Student: The target is an HNH nuclease domain-containing protein from Cyanobacteriota: METNSADNLARLYGELFVLLQQEEKLRQETERKLEKAKAVIDPRKQFNNWLKTNSGQTWKRKQFELQGSMCAACKTSLRFEDAVVHHVLPLKDFGSAANKPENFKLLHPGCNLAIGTKIVDF

The starting nanobody, numbered sequentially along its chain, is: EVQLVESGGGLVQAGGSLRLSCAASGFPVSSRRMGWYRQAPGKQRVVVASIDSEGNTYYPDSVKGRFTISRDNAKNTVYLQMNSLKPEDTAVYYCAKFGQPYGDDDHWGQGTQVTVSS

Modelled complex:
Amino acid sequence: METNSADNLARLYGELFVLLQQEEKLRQETERKLEKAKAVIDPRKQFNNWLKTNSGQTWKRKQFELQGSMCAACKTSLRFEDAVVHHVLPLKDFGSAANKPENFKLLHPGCNLAIGTKIVDF
Amino acid sequence: EVQLVESGGGLVQAGGSLRLSCAASGFPVSSRRMGWYRQAPGKQRVVVASIDSEGNTYYPDSVKGRFTISRDNAKNTVYLQMNSLKPEDTAVYYCAKFGQPYGDDDHWGQGTQVTVSS
Repeated sequence: METNSADNLARLYGELFVLLQQEEKLRQETERKLEKAKAVIDPRKQFNNWLKTNSGQTWKRKQFELQGSMCAACKTSLRFEDAVVHHVLPLKDFGSAANKPENFKLLHPGCNLAIGTKIVDF
Repeated sequence: EVQLVESGGGLVQAGGSLRLSCAASGFPVSSRRMGWYRQAPGKQRVVVASIDSEGNTYYPDSVKGRFTISRDNAKNTVYLQMNSLKPEDTAVYYCAKFGQPYGDDDHWGQGTQVTVSS
């Protein structure tokens, strides 16, 4: 009688500990997947990858024409081969929200470096 | 001369709302990128909203969906609607006119205090 009751209780506690251990393993795996997903959704990598695509290059040529073949900062002649895409609202502050074409300007490399992450009105 | 005067700050309970106003003079608010910055004690000043001359708006993730920047060109005034306020939104809020590359500099208002109690 007592032995059978103690055996049943011990079995239930054993099953509980196994379930708790499985829950902890699942929690740890979920955390690991979240950290990997955060690395994959890096806004800078997303932007760089998009710019390399046909869609990104088509946008860049259209934007270059809209700017009259000129740097948006200094308003002087810009070669398409030299044009750097500048985020008006910087990635460091706005993350993926900054990856909208309305937020992009084409600049000389020097003008881009001089402005850096300063928010300016183009 | 450029002037920016903020108003509408105050004390509000968490979950509440406030609308800040920025009355501008010396330039049309429609002609420049405008924004709202905030600075909490001991922290750096950070942008919480921007609106460009074409009307495009931008928000960092910390306030997206809760804050809305707008302007009324007839009144030459910029607004910040702040909803679902949290204690971490407590700061001095500044209206800003952004400067141009190789041109005029930024201008800032005097700031208005927003305090969110729990």

Tutor: Every structure and outcome we discuss comes from computational prediction, and none from measurement.

Student: What happens with F98L and G99A in the binder's CDR3?

Tutor: F98 rests against target I119, and G99 forms a backbone-to-backbone hydrogen bond with target D121. The pair is predicted to stabilize the complex and becomes the reference, the design we build on and compare against. Both contacts persist, though binder N56 leaves target E102. Leucine may fit I119 better, or alanine may steady the loop, but this design cannot separate them.

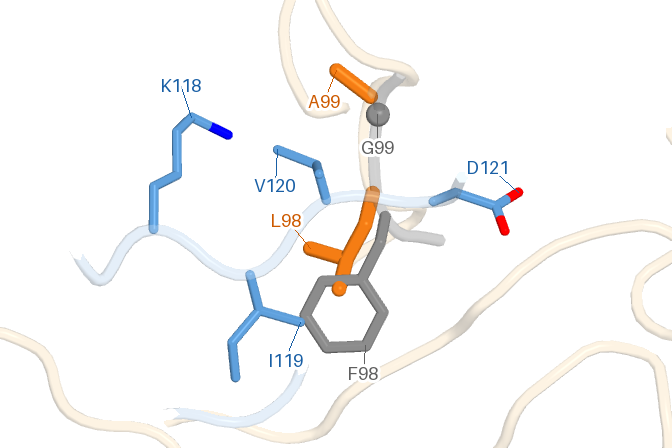
F98L and G99A near target I119 and D121, with old side chains gray, new ones orange and target residues blue. The close-ups each come from a single predicted structure, whose polar contacts are dashed; a bond that most other predictions lack is treated as absent in the text.

Student: How about S31N with R33G in CDR1?

Tutor: S31 only grazes target D121, while R33 lies against it and hydrogen-bonds to it through the backbone. Computed binding goes down sharply, so the reference stays. No reliable binding arrangement emerges. Glycine may remove useful packing and loosen the loop, although S31N could share the blame.

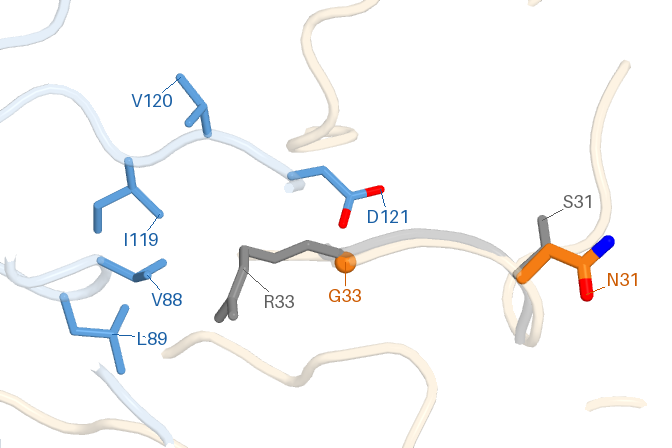
R33G and S31N overlaid on the reference pose, near target L89, I119 and D121.

Student: What do L98I and P101V do?

Tutor: L98 touches target I119, and P101, also in CDR3, sits among target A73, I115, V120 and F122. This design underperforms badly in silico and is dropped. Its placement is too uncertain to read contacts from. Both new side chains branch close to the backbone, which might distort the loop.

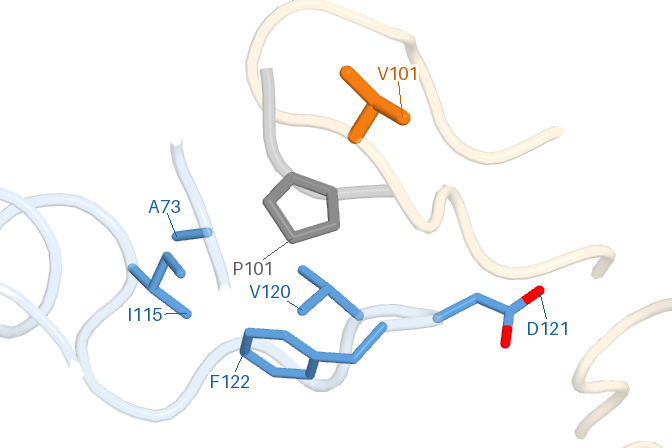
P101V overlaid on the reference pose, near target A73, I115, V120 and F122.

Student: And Q100K on its own?

Tutor: Q100 in CDR3 lies against target D121. The swap is predicted to be advantageous and joins the reference. Lysine keeps that contact and adds a salt bridge to D121, so pairing opposite charges is the likely benefit. Elsewhere, binder N56 regains target E102, and binder P101 loses target I115.

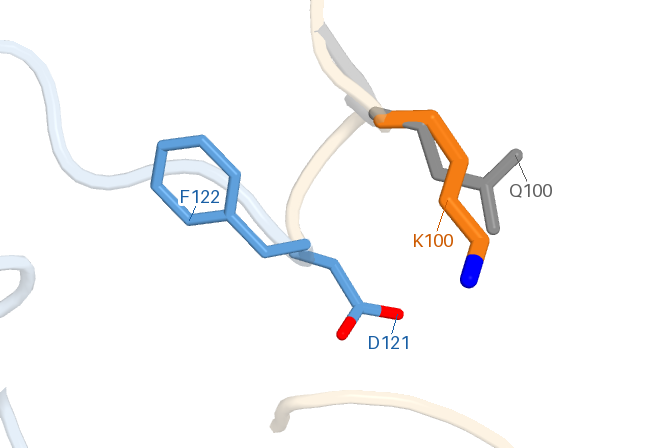
Q100K beside target D121 and F122.

Student: What if P101L comes with Y102T?

Tutor: P101 now touches target A73, V120 and F122, and Y102 meets target A73, C74 and C111. The design is predicted to bind far worse, and neither swap stays. L101 trades F122 for I115 on the target, while T102 has no lasting contact. Threonine is probably too short to replace the ring, and losing proline may also matter.

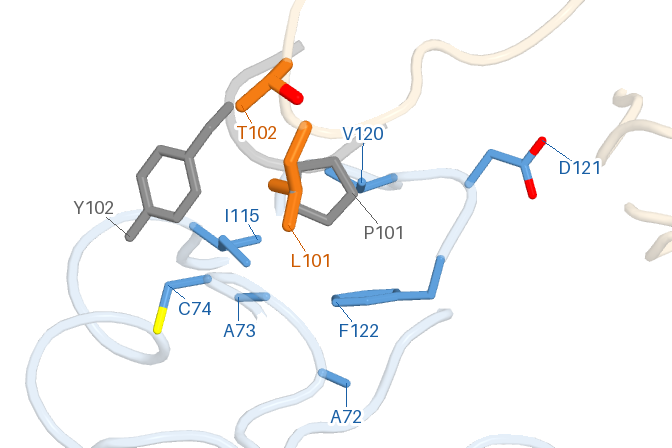
P101L and Y102T near target A73, C74, I115, V120 and F122.

Student: How does Y58L with P101Y fare?

Tutor: Y58 in CDR2 nestles against target L89, F94 and N103, and P101 against target A73, V120 and F122. Together the swaps are predicted to destabilize the complex severely, leaving the reference unchanged. There is no trustworthy pose to inspect. Removing a ring from one patch while forcing one into another could spoil both fits.

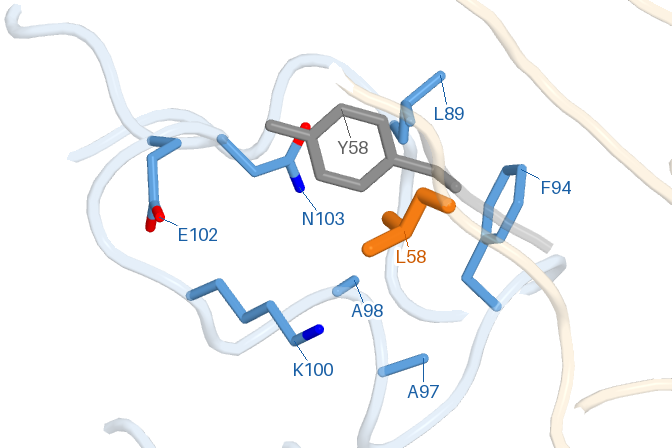
Y58L near target L89, F94 and N103.

Student: What about P28T and Y58F?

Tutor: P28 in CDR1 has no persistent target contact, whereas Y58 has target L89, F94 and N103. This design outperforms the reference in silico and replaces it. F58 keeps those partners and adds target K100 and E102, while T28 stays out of steady contact. Shedding the hydroxyl may let the ring settle more closely, though an indirect effect of P28T cannot be excluded.

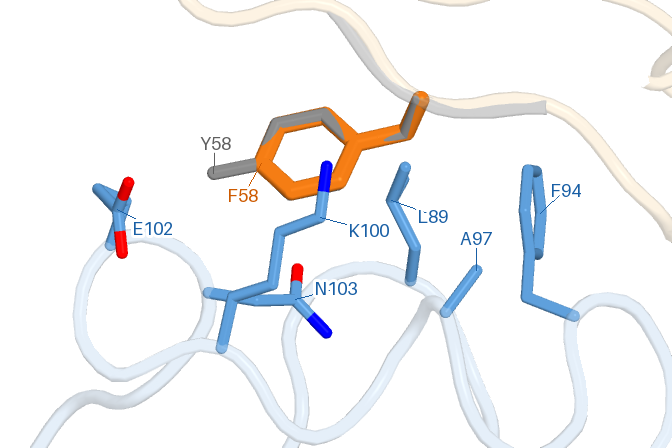
Y58F among target L89, F94, K100, E102 and N103.

Student: What comes of S31G with Y59R?

Tutor: Both sit at the fringe: S31 brushes target D121, and Y59 in CDR2 brushes target F94 and A97. The pair is predicted to be very damaging and is discarded. G31 has no steady contact, and R59 touches as lightly as tyrosine does. These small contact changes do not explain the drop.

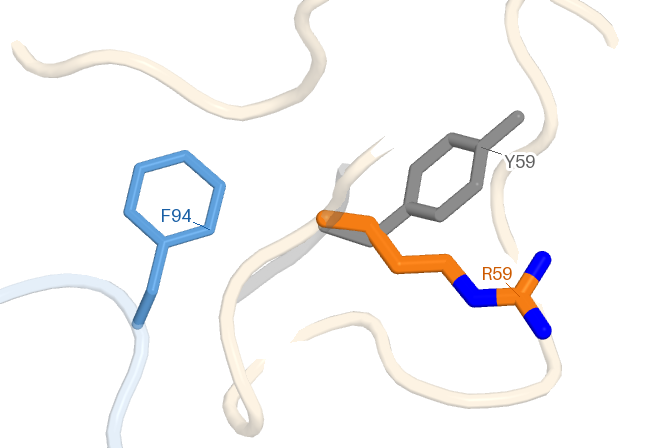
Y59R near target F94.

Student: What does P101V do alone?

Tutor: Proline's partners are target A73, V120 and F122. Computed binding goes down, so proline stays. Valine reaches the same residues, but neighboring binder Y102 loses target C111. Proline's ring restricts the backbone, so it may help position that neighbor. The steeper fall alongside L98I hints that isoleucine adds harm, although the references differ.

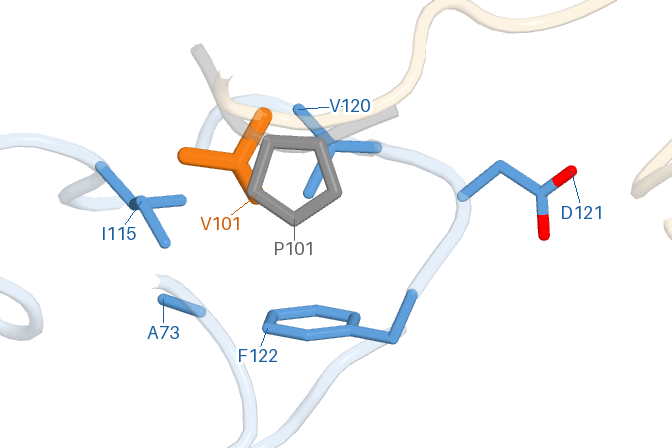
P101V near target A73, V120 and F122.

Student: And A99G, which restores the starting residue?

Tutor: A99 hydrogen-bonds to target D121, backbone to backbone. The swap is predicted to be tolerated, with about the same result, and the reference keeps alanine. Glycine makes the same bond, which needs no side chain. This suggests that F98L supplies the earlier gain from that pair, assuming the intervening swaps do not alter the picture.

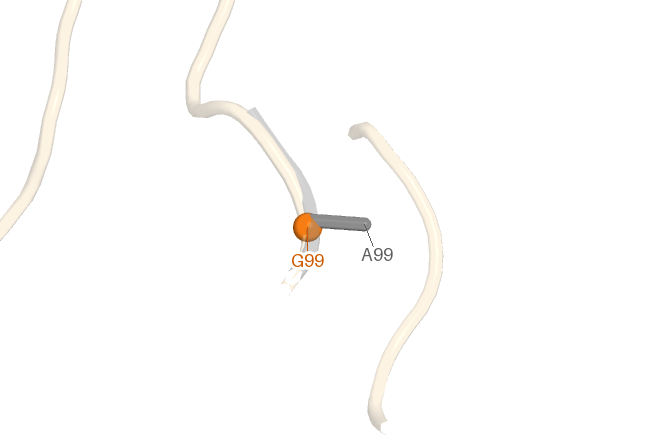
A99G in the binder, with no target residue close enough to be drawn.

Student: How do R32N and P101I behave together?

Tutor: In the reference, R32 of CDR1 forms a salt bridge with target D121, and P101 meets target A73, V120 and F122. The design is predicted to bind much worse and is set aside. It cannot be placed with confidence. Asparagine lacks the charge for a salt bridge and isoleucine lacks proline's constraint, so either could contribute.

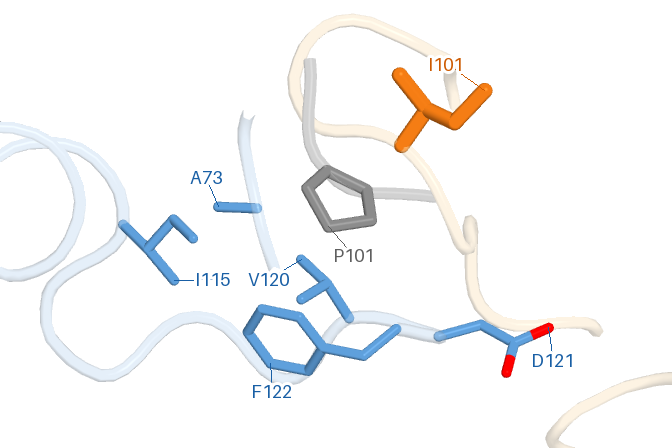
P101I overlaid on the reference pose, near target A73, V120 and F122.

Student: What about S50E in CDR2?

Tutor: The small S50 side chain sits against target L89. Computed binding goes down steeply, and serine is retained. No dependable pose results, but a plausible cause is that glutamate pushes a longer, charged group against a hydrophobic surface, where shedding its water is costly.

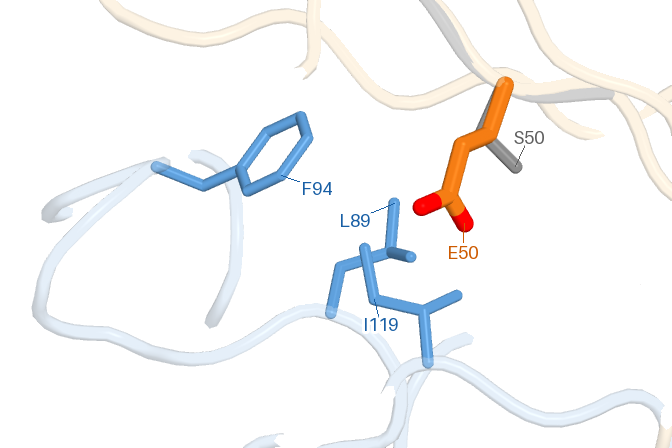
S50E overlaid on the reference pose, near target L89, F94 and I119.

Student: How does K100R compare?

Tutor: Binder K100 lies against target D121 and forms a salt bridge with it. Computed binding is essentially unchanged, so lysine stays. Arginine preserves both interactions and adds hydrogen bonds to the backbone of target D121 and F122, while binder P101 regains target I115. The shared positive charge seems to matter more than these extra contacts.

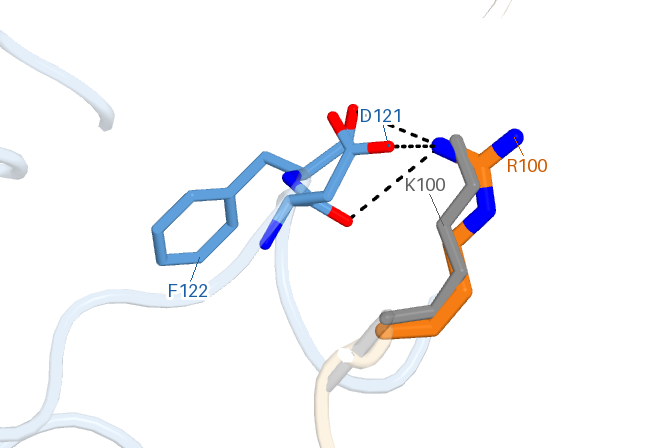
K100R beside target D121 and F122.

Student: What happens with R32K and Y102D?

Tutor: R32 pairs with the charge of target D121, and Y102 covers target A73, C74 and C111. This design underperforms by a wide margin in silico and is not kept. K32 only skims D121, and D102 holds no steady contact. Lysine may lack the reach needed here, and a short, charged aspartate probably suits the nonpolar patch poorly. Their shares cannot be separated.

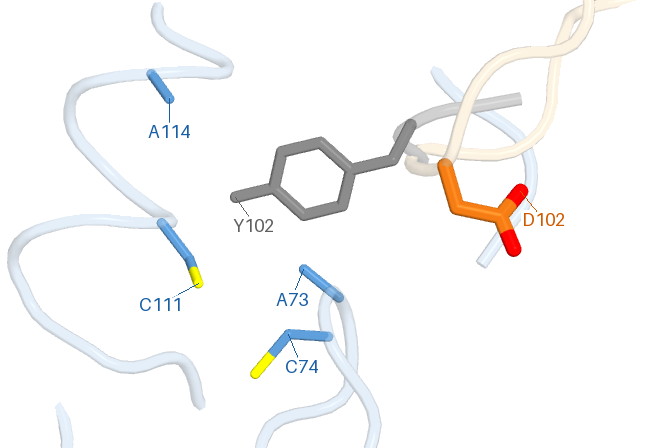
Y102D near target A73, C74, C111 and A114.

Student: And N56K with A99M?

Tutor: N56 in CDR2 leans on target E102, and A99 has its backbone bond to target D121. The swaps are predicted to destabilize the complex greatly, so the reference holds. K56 scarcely reaches E102 despite their opposite charges. M99 keeps the bond and adds target K118, but binder S50 loses target L89. Methionine's bulk might shift the binder, though N56K could equally be responsible.

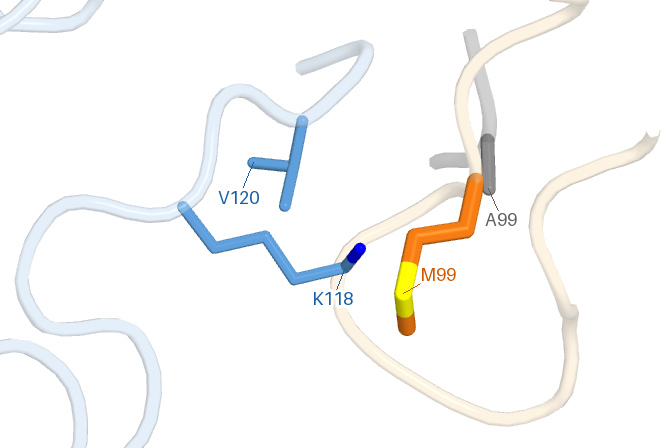
A99M near target K118 and V120.

Student: What do T57D and P101Y give?

Tutor: T57 in CDR2 lightly touches target K100, while P101 rests on target A73, V120 and F122. The combination is predicted to be highly damaging and is rejected. D57 remains marginal, and Y101 merely grazes V120. Binder K100 loses its packing and salt bridge with target D121, and binder Y102 leaves target A73 for A114 and I115. An oversized residue at 101 may displace the loop, although T57D is not ruled out.

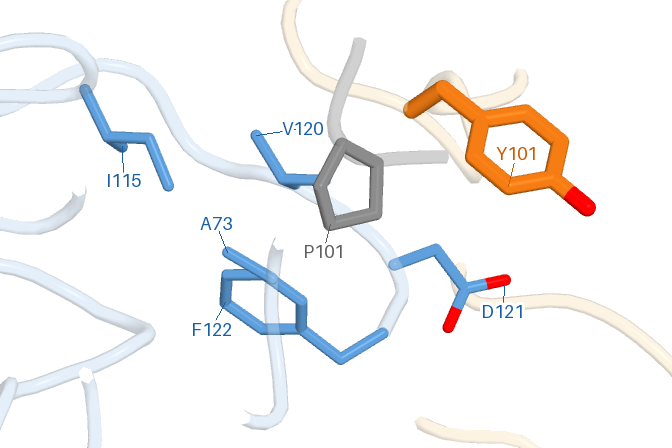
P101Y near target A73, I115, V120, D121 and F122.

Student: What about P101L by itself?

Tutor: Again proline starts against target A73, V120 and F122. With leucine, the design is predicted to bind far worse, so proline remains. L101 touches target A73 and I115 but loses V120 and F122, and binder K100 loses its salt bridge to target D121. Hydrophobicity apparently cannot replace proline's shape. This swap could therefore explain the earlier drop with Y102T, leaving threonine's own cost unknown.

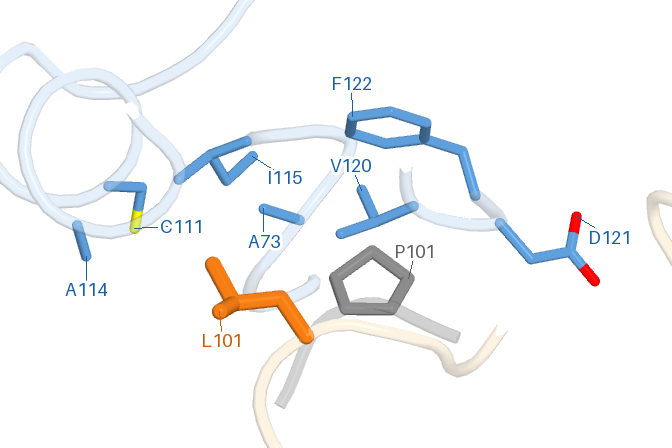
P101L near target A73, I115, V120, D121 and F122.

Student: How does Y102F fare?

Tutor: Y102 lies on target A73, C74 and C111. The swap is predicted to be tolerated without a clear gain, and the reference keeps tyrosine. Phenylalanine holds those contacts and adds target A114 and I115. The ring probably does the work, with the hydroxyl dispensable.

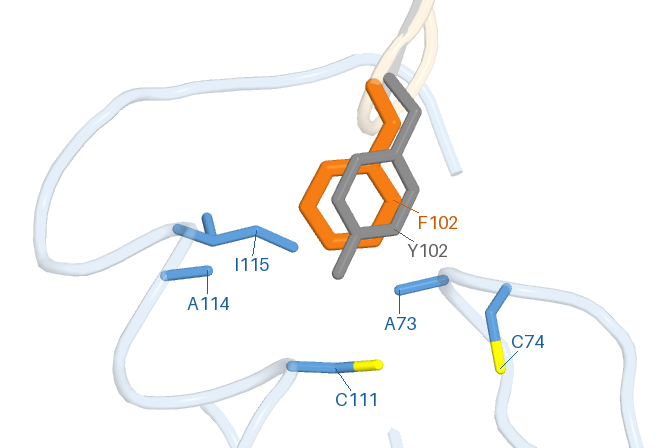
Y102F among target A73, C74, C111, A114 and I115.

Student: Which design is best overall?

Tutor: The one carrying P28T, Y58F, F98L, G99A and Q100K. It is predicted to bind far better than the starting nanobody, and its interface is modelled with confidence.

Its sequence is: EVQLVESGGGLVQAGGSLRLSCAASGFTVSSRRMGWYRQAPGKQRVVVASIDSEGNTFYPDSVKGRFTISRDNAKNTVYLQMNSLKPEDTAVYYCAKLAKPYGDDDHWGQGTQVTVSS

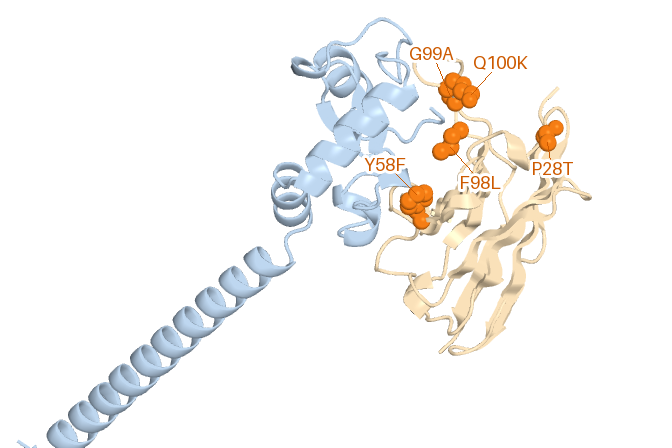
The whole final complex, with the target pale blue, the binder pale orange and side chains that differ from the start as orange spheres.

Student: So what does this target want from a binder?

Tutor: The predictions favor surrounding target D121 with positive charge and backbone hydrogen bonds. On the binder, that means lysine or arginine at 100, alongside R32 and the backbones of residues 33 and 99. Alanine and glycine serve about equally at 99. Next along the loop, they favor proline at 101 against target A73, V120 and F122, and tyrosine or phenylalanine at 102 against target A73, C74 and C111.

For the hydrophobic surface of target L89, F94 and I119, they favor uncharged binder residues: V47, a small S50, F58, P60 and L98. The support for F58 and L98 comes from paired swaps, so it is less direct.

The clearest things to avoid are glutamate at 50 and replacing proline at 101, each predicted to weaken binding on its own. Designs that lose arginine at 32 or 33, remove the ring at 58 or 102, or add bulk at 99 also fare poorly in silico, though always with another swap that could share the blame.